# Reshaping an antibody Fv against a HigA antidote protein

The antibody covered a mostly helical surface of a bacterial HigA family addiction module antidote protein. That surface comprised an arginine-bearing loop near the N-terminus, an acidic helix, a run of three arginines and a hydrophobic patch.

Target: MLPKHREPSHPGEILQDILEGAEITQQEAADRMGMPFQRVNSIVRRRRGVTADTALLLSALTKTTPEFWLNVQSTWDLWHALRARGGKVPRIRAIA

Starting design: VH: EVQLEESGPELVKPGASVKISCKASGYDLADYGSNWLRQKPGQGLEWIGWVFRIYKVKNEKFKDKATLTADTSSSIVYMHLSSLTSDDNAVYFCTRDGFSVGFDYWGEGTLLTVSS VL: DILMTQTPLSLPVSLGDQASISCRSSQSLLYNDDYDRLEWYLQKPGQSPTLLIYKASNRDSGVPDRFSGSGSGTDFTLKISRVEAEDLGVYYCFQNLKKPYTFGAGTKLEVK

Modelled complex:
């Protein structure tokens, strides 16, 4: 269900909170996941989304599930797609 | 619907400990952070700490006073308060943490009275 | 820690008047050069606080449009265009940029 008046969290905002709680730097997170620092930083700054591969790495790093990260990303994407359309679902004749 | 049900009022003696619970329903506790706050009689709001799964950040003011846990399997967030004194008299709120939105749902509060 | 300073601490009004509450933070609340992590809460007498405004200016679902938030960086304002009886209570500004999260001292909106 799409939020109406409330922008959902980006996966990067959640990652930033987790790293703070774990007292782990973005550099250490990047090193553990085998990815460039700039990629982790871009996710945290909401400039890069989470793909399936990144969701696997984040779930392993944080003891969460890949589905958690992908669901957060999907909610973010759907909200922005709807906002770009003025809040209106496309009008298409549904298959019966 | 999202609901946070706090445990009922507590009347305790000085020096005791108490464990306040917050039962979350209408959402998966594993997907959201939770916060605890305090409000002393006639005073403002103070943030005690945050918990998400195993991750915790606590206001240093409460580091020796409060211990926070989340049990995602039972959908309950707990706060254990130790070495209670009358300075701990307050209403304690739990909240859901929406990460970018802050506290989108609140419990009704748990009144703690430490009788001297 | 980020210090949040609210003014005034008490704001007596007549119903129907405009009310304006100021909040100043000791450091910028700008998250990643993107948006301000500043929120406004209302606590009505005998109730839990409720969210009014998030990200400095966005009204939460169901909040009347007479409430508006503005400001950026370190200076923020909540305005109520026409105060109604149900608006009375204590207003808190709040930052969720950096833990420990902190509130202003509160502004009591009351009938004079």
């Amino acid at each position: 269900m799409l939020p109406k008046h409330r922008e959902p969290s980006h996966p990067g905002e959640i990652l930033q909170d987790i790293l703070e709680g774990a007292e782990i730097t973005q550099q250490e997170a990047a090193d553990r996941m085998g990815m460039p620092f700039q990629r982790v930083n871009s996710i945290v700054r909401r400039r890069r989304g989470v793909t399936a591969d990144t969701a696997l790495l984040l779930s392993a790093l944080t003891k969460t599930t890949p589905e958690f990260w992908l669901n957060v990303q999907s909610t973010w994407d759907l909200w922005h797609a709807l906002r770009a359309r003025g809040g209106k679902v496309p009008r298409i004749r549904a298959i019966a | 619907e999202v609901q946070l049900e706090e445990s009922g009022p507590e009347l305790v003696k000085p020096g005791a400990s108490v464990k306040i619970s917050c039962k979350a329903s209408g959402y998966d506790l594993a997907d959201y952070g939770s916060n605890w706050l305090r409000q002393k009689p006639g005073q403002g709001l103070e943030w005690i700490g945050w918990v998400f799964r195993i991750y915790k950040v606590k206001n240093e003011k409460f580091k020796d006073k409060a211990t926070l846990t989340a049990d995602t399997s039972s959908s309950i967030v707990y706060m254990h308060l130790s070495s209670l004194t009358s300075d701990d008299n307050a209403v304690y709120f739990c909240t859901r943490d929406g990460f970018s939105v802050g506290f989108d749902y609140w419990g009704e509060g748990t009144l703690l009275t430490v009788s001297s | 820690d980020i210090l949040m300073t609210q003014t005034p601490l008490s704001l007596p009004v007549s119903l129907g008047d405009q009310a304006s509450i100021s909040c100043r933070s000791s450091q910028s609340l700008l998250y990643n050069d993107d948006y301000d992590r500043l929120e406004w809460y209302l606590q009505k007498p005998g109730q839990s606080p409720t969210l009014l405004i998030y990200k400095a200016s966005n009204r939460d679902s169901g909040v009347p449009d007479r409430f508006s938030g503005s400001g950026s960086g370190t200076d923020f304002t909540l305005k109520i265009s026409r105060v109604e009886a149900e608006d009375l209570g204590v207003y808190y500004c709040f930052q969720n940029l950096k833990k420990p999260y902190t509130f202003g001292a509160g502004t009591k909106l009351e009938v004079k």

The structures and binding effects described here were computational predictions, not measurements. Numbering ran sequentially along each chain. Binder residues are marked heavy or light, and all others belong to the target.

## Light chain: D to S at position 60

Light D60, in CDR-L2, formed a salt bridge with R6. This mutant was expected to bind more weakly than the starting design, which remained the working design. Serine made no steady contact, so the lost charge pair was the likely cost.

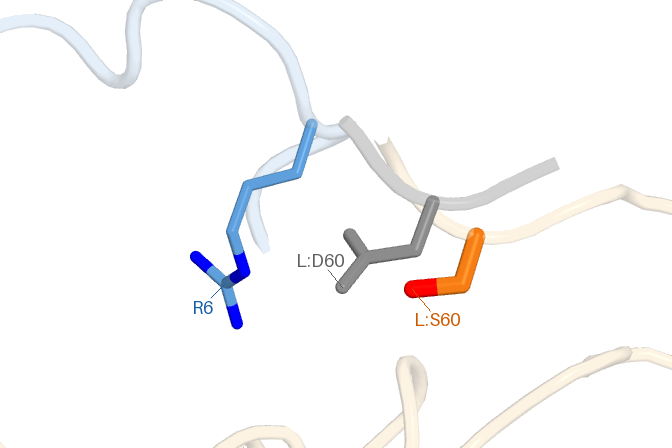
Light D to S at position 60 beside R6, with the old side chain gray, the new one orange and target residues blue. The close-ups each come from a single predicted structure, whose polar contacts are dashed; some don't hold up in repeat predictions, and the text doesn't count them.

## Light chain: Y to L at position 31

Light Y31, in CDR-L1, lay against E13 and Q16, hydrogen bonding to Q16 and the V44 backbone. The mutant was predicted to bind worse and was dropped. Leucine touched only Q16, suggesting that this polar site needed tyrosine's reach and hydroxyl.

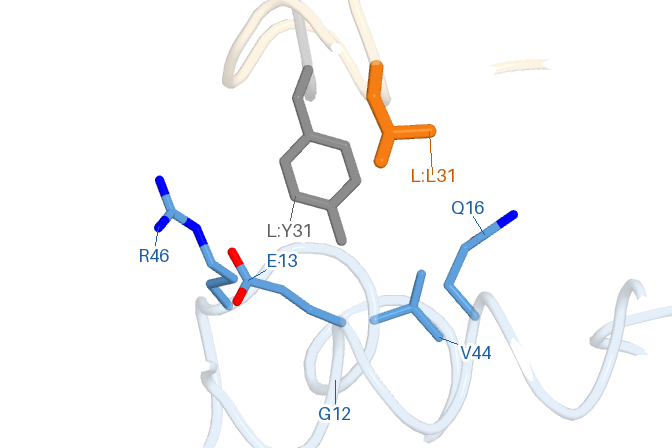
Light Y to L at position 31, with G12, E13, Q16, V44 and R46.

## Heavy chain: I to N at position 54

Heavy I54, in CDR-H2, only grazed K63. The swap made predicted binding weaker and was discarded. Asparagine found no steady partner, and light Y54 lost its hydrogen bond to the E7 backbone, but the contacts offered no clear explanation.

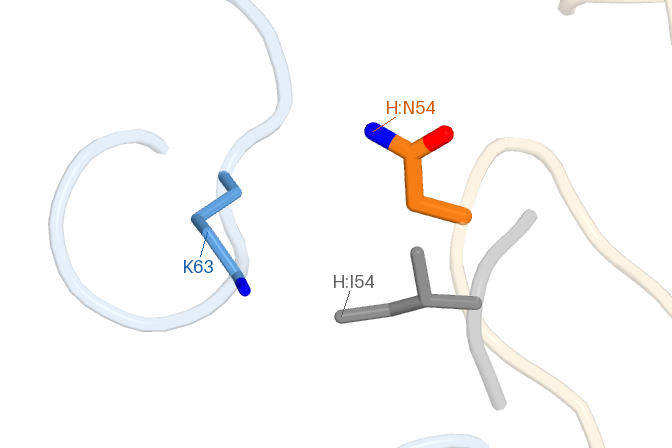
Heavy I to N at position 54, near K63.

## Heavy chain: G to D at position 98

Heavy G98, in CDR-H3, hydrogen bonded to S9 through its backbone. The swap left the Fv a stronger binder in the model, and this became the working design. Aspartate kept that bond and added a salt bridge with R6, although heavy S100 lost its hydrogen bonds to S9. Extra negative charge near the arginine plausibly helped.

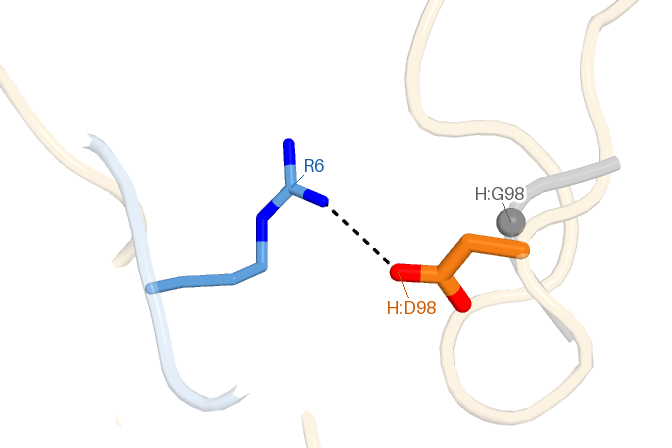
Heavy G to D at position 98, with R6.

## Light chain: D to V at position 34

Light D34, in CDR-L1, paired with R46. Bearing valine, the Fv bound with about the same predicted strength, so aspartate stayed. Valine rested against R45, and light R37 gained a salt bridge with D17, perhaps offsetting the lost pair.

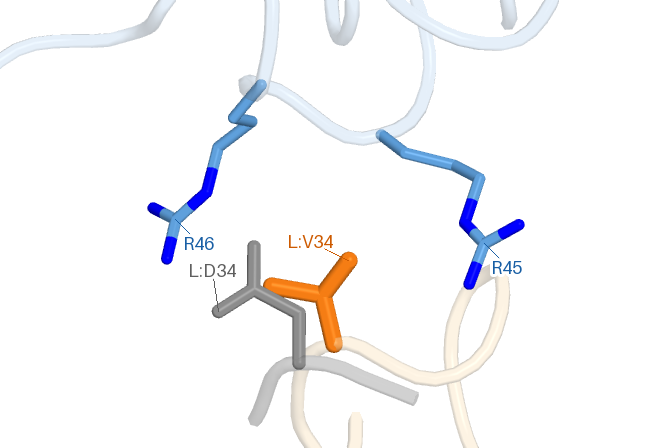
Light D to V at position 34, with R45 and R46.

## Light chain: N to Y at position 32

Light N32, in CDR-L1, hydrogen bonded to Q16 and touched R45. Judged against the working design, the swap improved predicted binding and was carried forward. Tyrosine hydrogen bonded to both Q16 and Q26 while lying against Q16, V44 and R45. Its ring probably covered more surface without sacrificing polar contact.

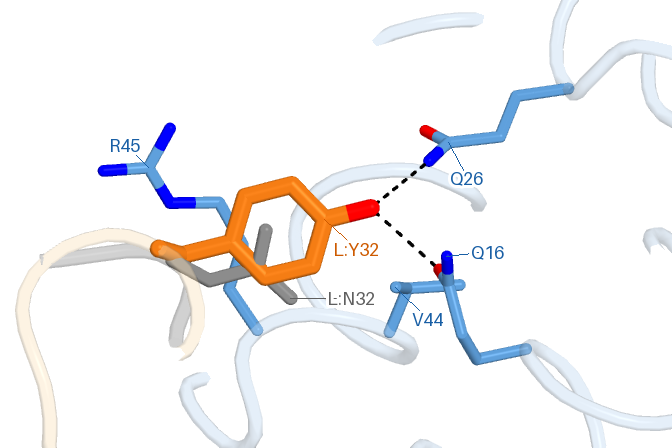
Light N to Y at position 32, with Q16, Q26, V44 and R45.

## Heavy chain: G to P at position 102

Heavy G102, in CDR-H3, had no steady target contact. The mutant was expected to bind on par with the working design and was set aside. Proline made no contact either, and the loop apparently tolerated its rigidity.

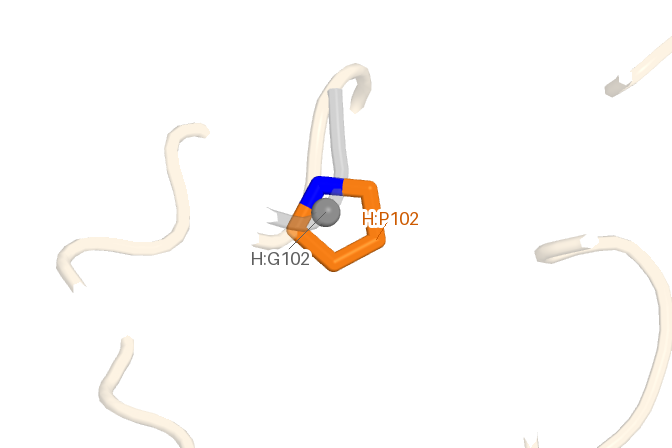
Heavy G to P at position 102, with no target residue close enough to draw.

## Light chain: Y to M at position 54

Light Y54, a framework residue, leaned on R6. The mutant was predicted to bind about equally, and tyrosine was retained. Methionine covered R6 too, suggesting that a ring was optional. Heavy D98 lost its salt bridge with R6 at no evident cost.

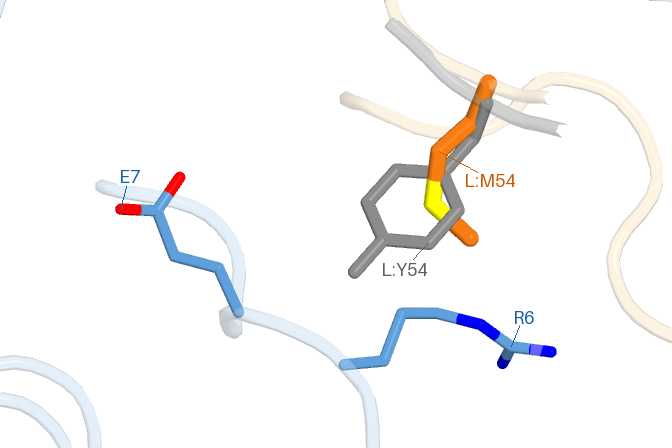
Light Y to M at position 54, with R6 and E7.

## Heavy chain: F to Y at position 99

Heavy F99, in CDR-H3, sat against I14 and D17. The swap made computed binding weaker and was dropped. Tyrosine kept both contacts and reached S9, while neighboring contacts shifted and heavy D98 lost its bridge to R6. The added hydroxyl may have crowded a snug site.

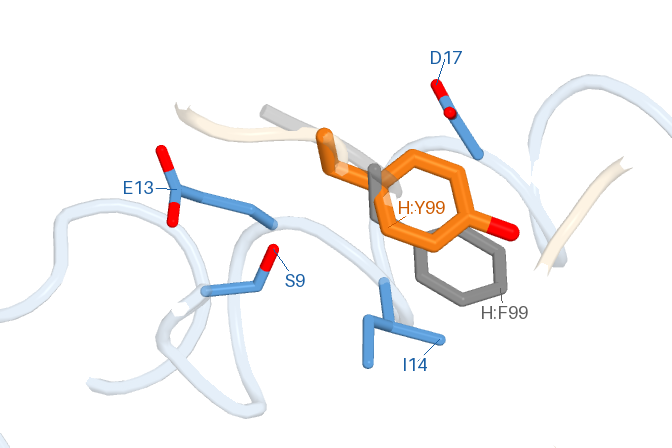
Heavy F to Y at position 99, with S9, E13, I14 and D17.

## Heavy chain: A to P at position 30

Heavy A30, in CDR-H1, brushed F68. The swap left an equally good binder in the model and was not adopted. Proline likewise only skimmed F68, which suggested a peripheral position.

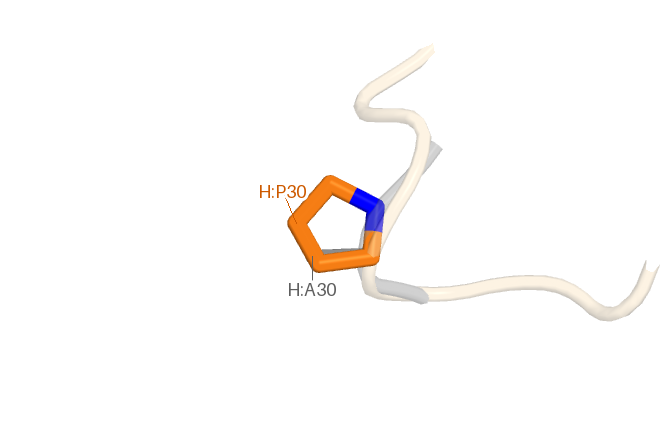
Heavy A to P at position 30, with no target residue close enough to draw.

## Light chain: Y to V at position 35

Light Y35, in CDR-L1, hydrogen bonded to E13 and touched R46. With valine, predicted strength was essentially unchanged, and the working design stood. Valine kept only the R46 contact, so the hydrogen bond seemed dispensable, perhaps because light R37 also engaged E13.

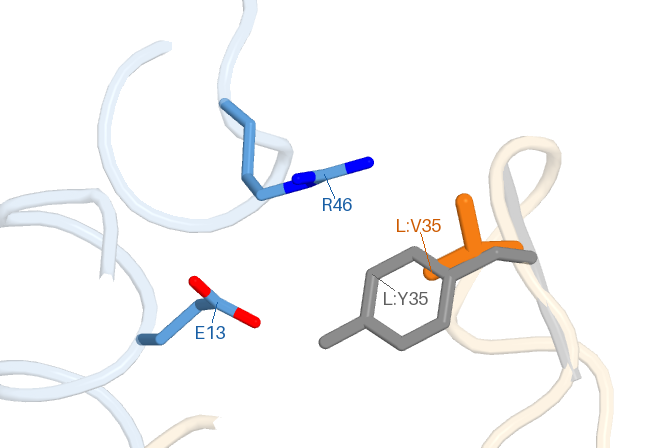
Light Y to V at position 35, with E13 and R46.

## Heavy chain: D to I at position 104

Heavy D104, in CDR-H3, lay against R6 and formed a salt bridge with it. Compared with the working design, the swap brought no real change in modelled binding and was left out. Isoleucine touched H5 and R6, possibly replacing charge pairing with surface contact.

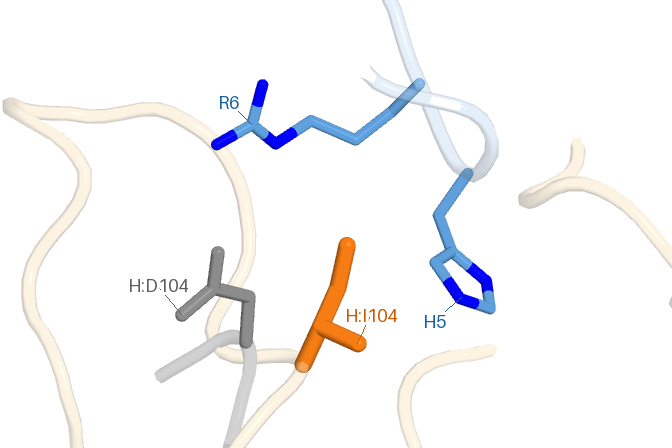
Heavy D to I at position 104, with H5 and R6.

## Light chain: D to G at position 33

Light D33, in CDR-L1, paired with R45 and R47. This mutant was expected to match the working design, so aspartate stayed. Glycine lost both bridges, while the light Y32 backbone gained a hydrogen bond to R45. Those bridges may have contributed little, as is common when water competes for charges.

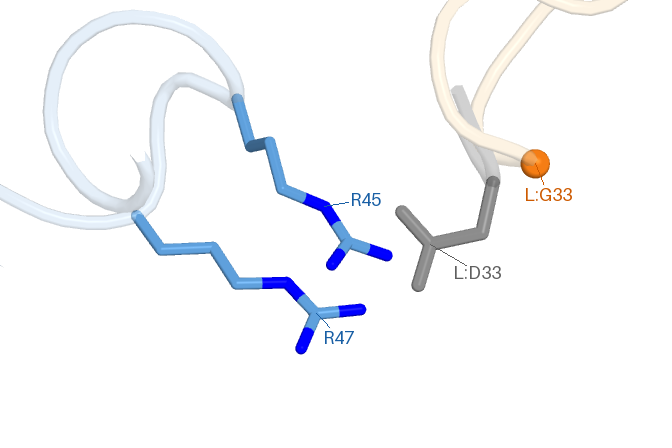
Light D to G at position 33, with R45 and R47.

## Heavy chain: D to E at position 98

Heavy D98 paired with R6 and bonded to S9 through its backbone. The mutant was computed to bind about as well and was not kept. Glutamate traded the salt bridge for additional hydrogen bonds to S9. An acidic, polar group here seemed to matter more than one particular pairing.

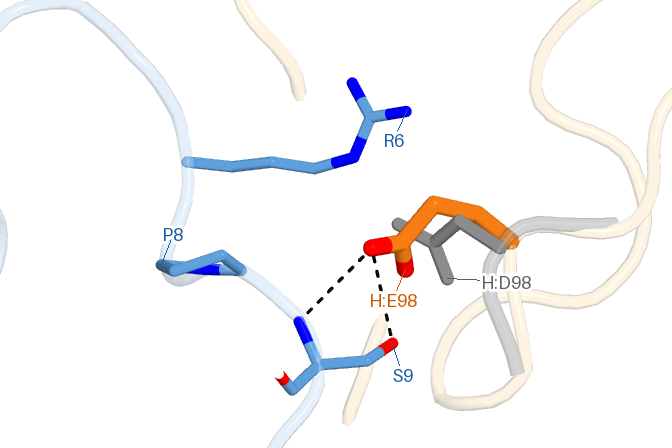
Heavy D to E at position 98, with R6, P8 and S9.

## Light chain: S to Q at position 61

Light S61, in CDR-L2, touched H5. The swap made little difference to predicted binding, and serine remained. Glutamine also touched H5, its extra length apparently finding nothing useful.

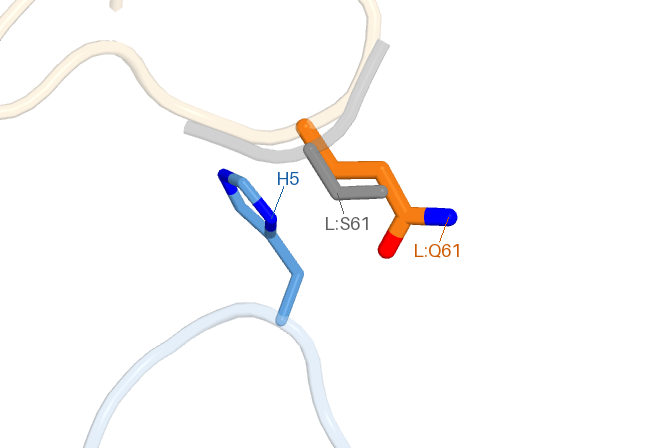
Light S to Q at position 61, with H5.

## Heavy chain: D to S at position 31

Heavy D31, in CDR-H1, rested on F68. The swap left a comparable binder in the model and was passed over. Serine kept the contact, which presumably never depended on charge.

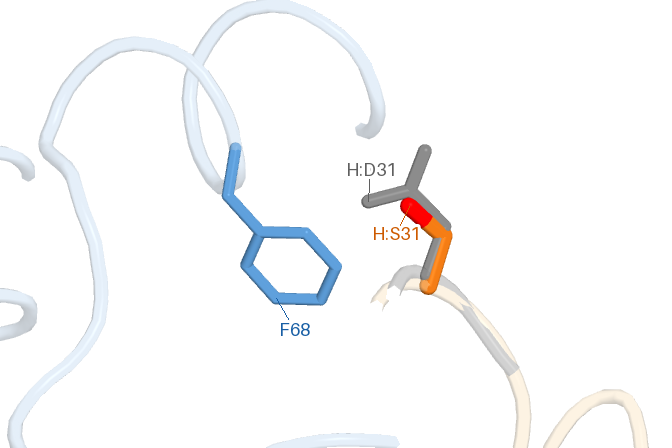
Heavy D to S at position 31, with F68.

## Heavy chain: F to H at position 99

Heavy F99 contacted I14 and D17. Bearing histidine, the Fv had roughly unchanged predicted affinity, so phenylalanine stayed. Histidine lay against E13 and I14 and hydrogen bonded to D17. Polarity was therefore tolerable, suggesting that tyrosine's problem had been its length.

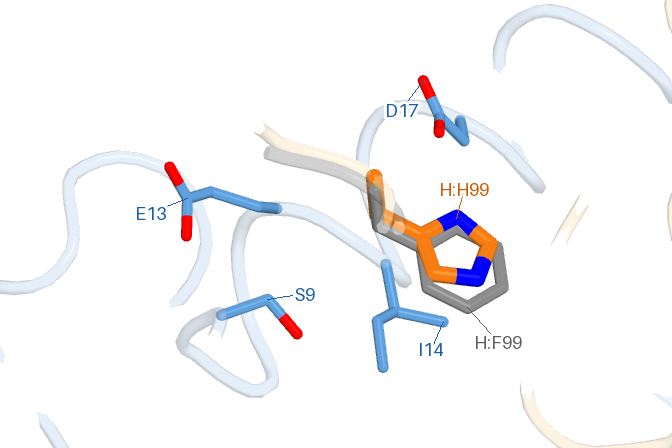
Heavy F to H at position 99, with S9, E13, I14 and D17.

## Heavy chain: D to S at position 104

Heavy D104 still held its salt bridge with R6. Relative to the working design, the swap conferred no appreciable change in computed binding and was not adopted. Serine hydrogen bonded to R6. As with isoleucine, charge seemed optional here, perhaps because light D60 and heavy D98 already served that arginine.

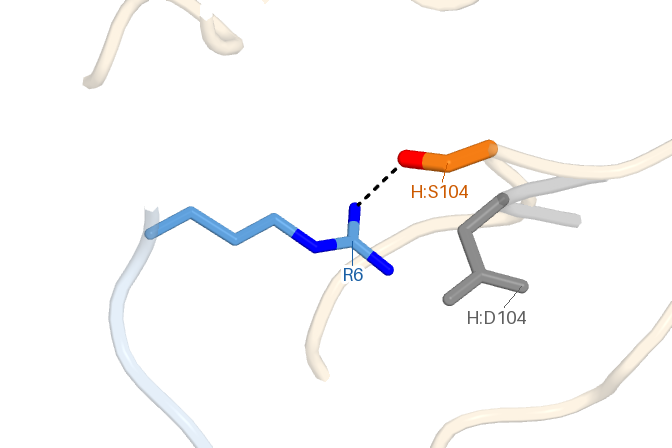
Heavy D to S at position 104, with R6.

## What the target wanted from a binder

The best design combined heavy G to D at position 98 with light N to Y at position 32. It was predicted to bind far better than the starting design, with a confidently modelled interface.

Final design: VH: EVQLEESGPELVKPGASVKISCKASGYDLADYGSNWLRQKPGQGLEWIGWVFRIYKVKNEKFKDKATLTADTSSSIVYMHLSSLTSDDNAVYFCTRDDFSVGFDYWGEGTLLTVSS VL: DILMTQTPLSLPVSLGDQASISCRSSQSLLYYDDYDRLEWYLQKPGQSPTLLIYKASNRDSGVPDRFSGSGSGTDFTLKISRVEAEDLGVYYCFQNLKKPYTFGAGTKLEVK

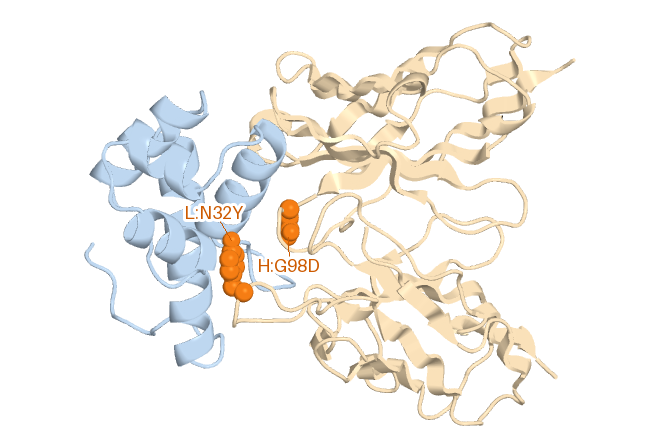
The final complex, with the target pale blue, the binder pale orange and the changed side chains as orange spheres.

Around R6 and S9, the predictions favored aspartate at light 60 and either acidic residue at heavy 98. Around Q16 and V44, they favored tyrosines at light 31 and 32, which combined broad contact with hydrogen bonding. Against I14 and D17, they favored a compact ring, phenylalanine or histidine, at heavy 99.

Heavy F52 and Y55 covered the hydrophobic patch around I18, and light R37 and K99 paired with the acidic helix, but none of these was tested. Salt bridges were not equally valuable: those from light 33, light 34 and heavy 104 could each be lost with little predicted effect.

The swaps to avoid, according to the predictions, were serine at light 60, leucine at light 31, tyrosine at heavy 99 and, for unclear reasons, asparagine at heavy 54.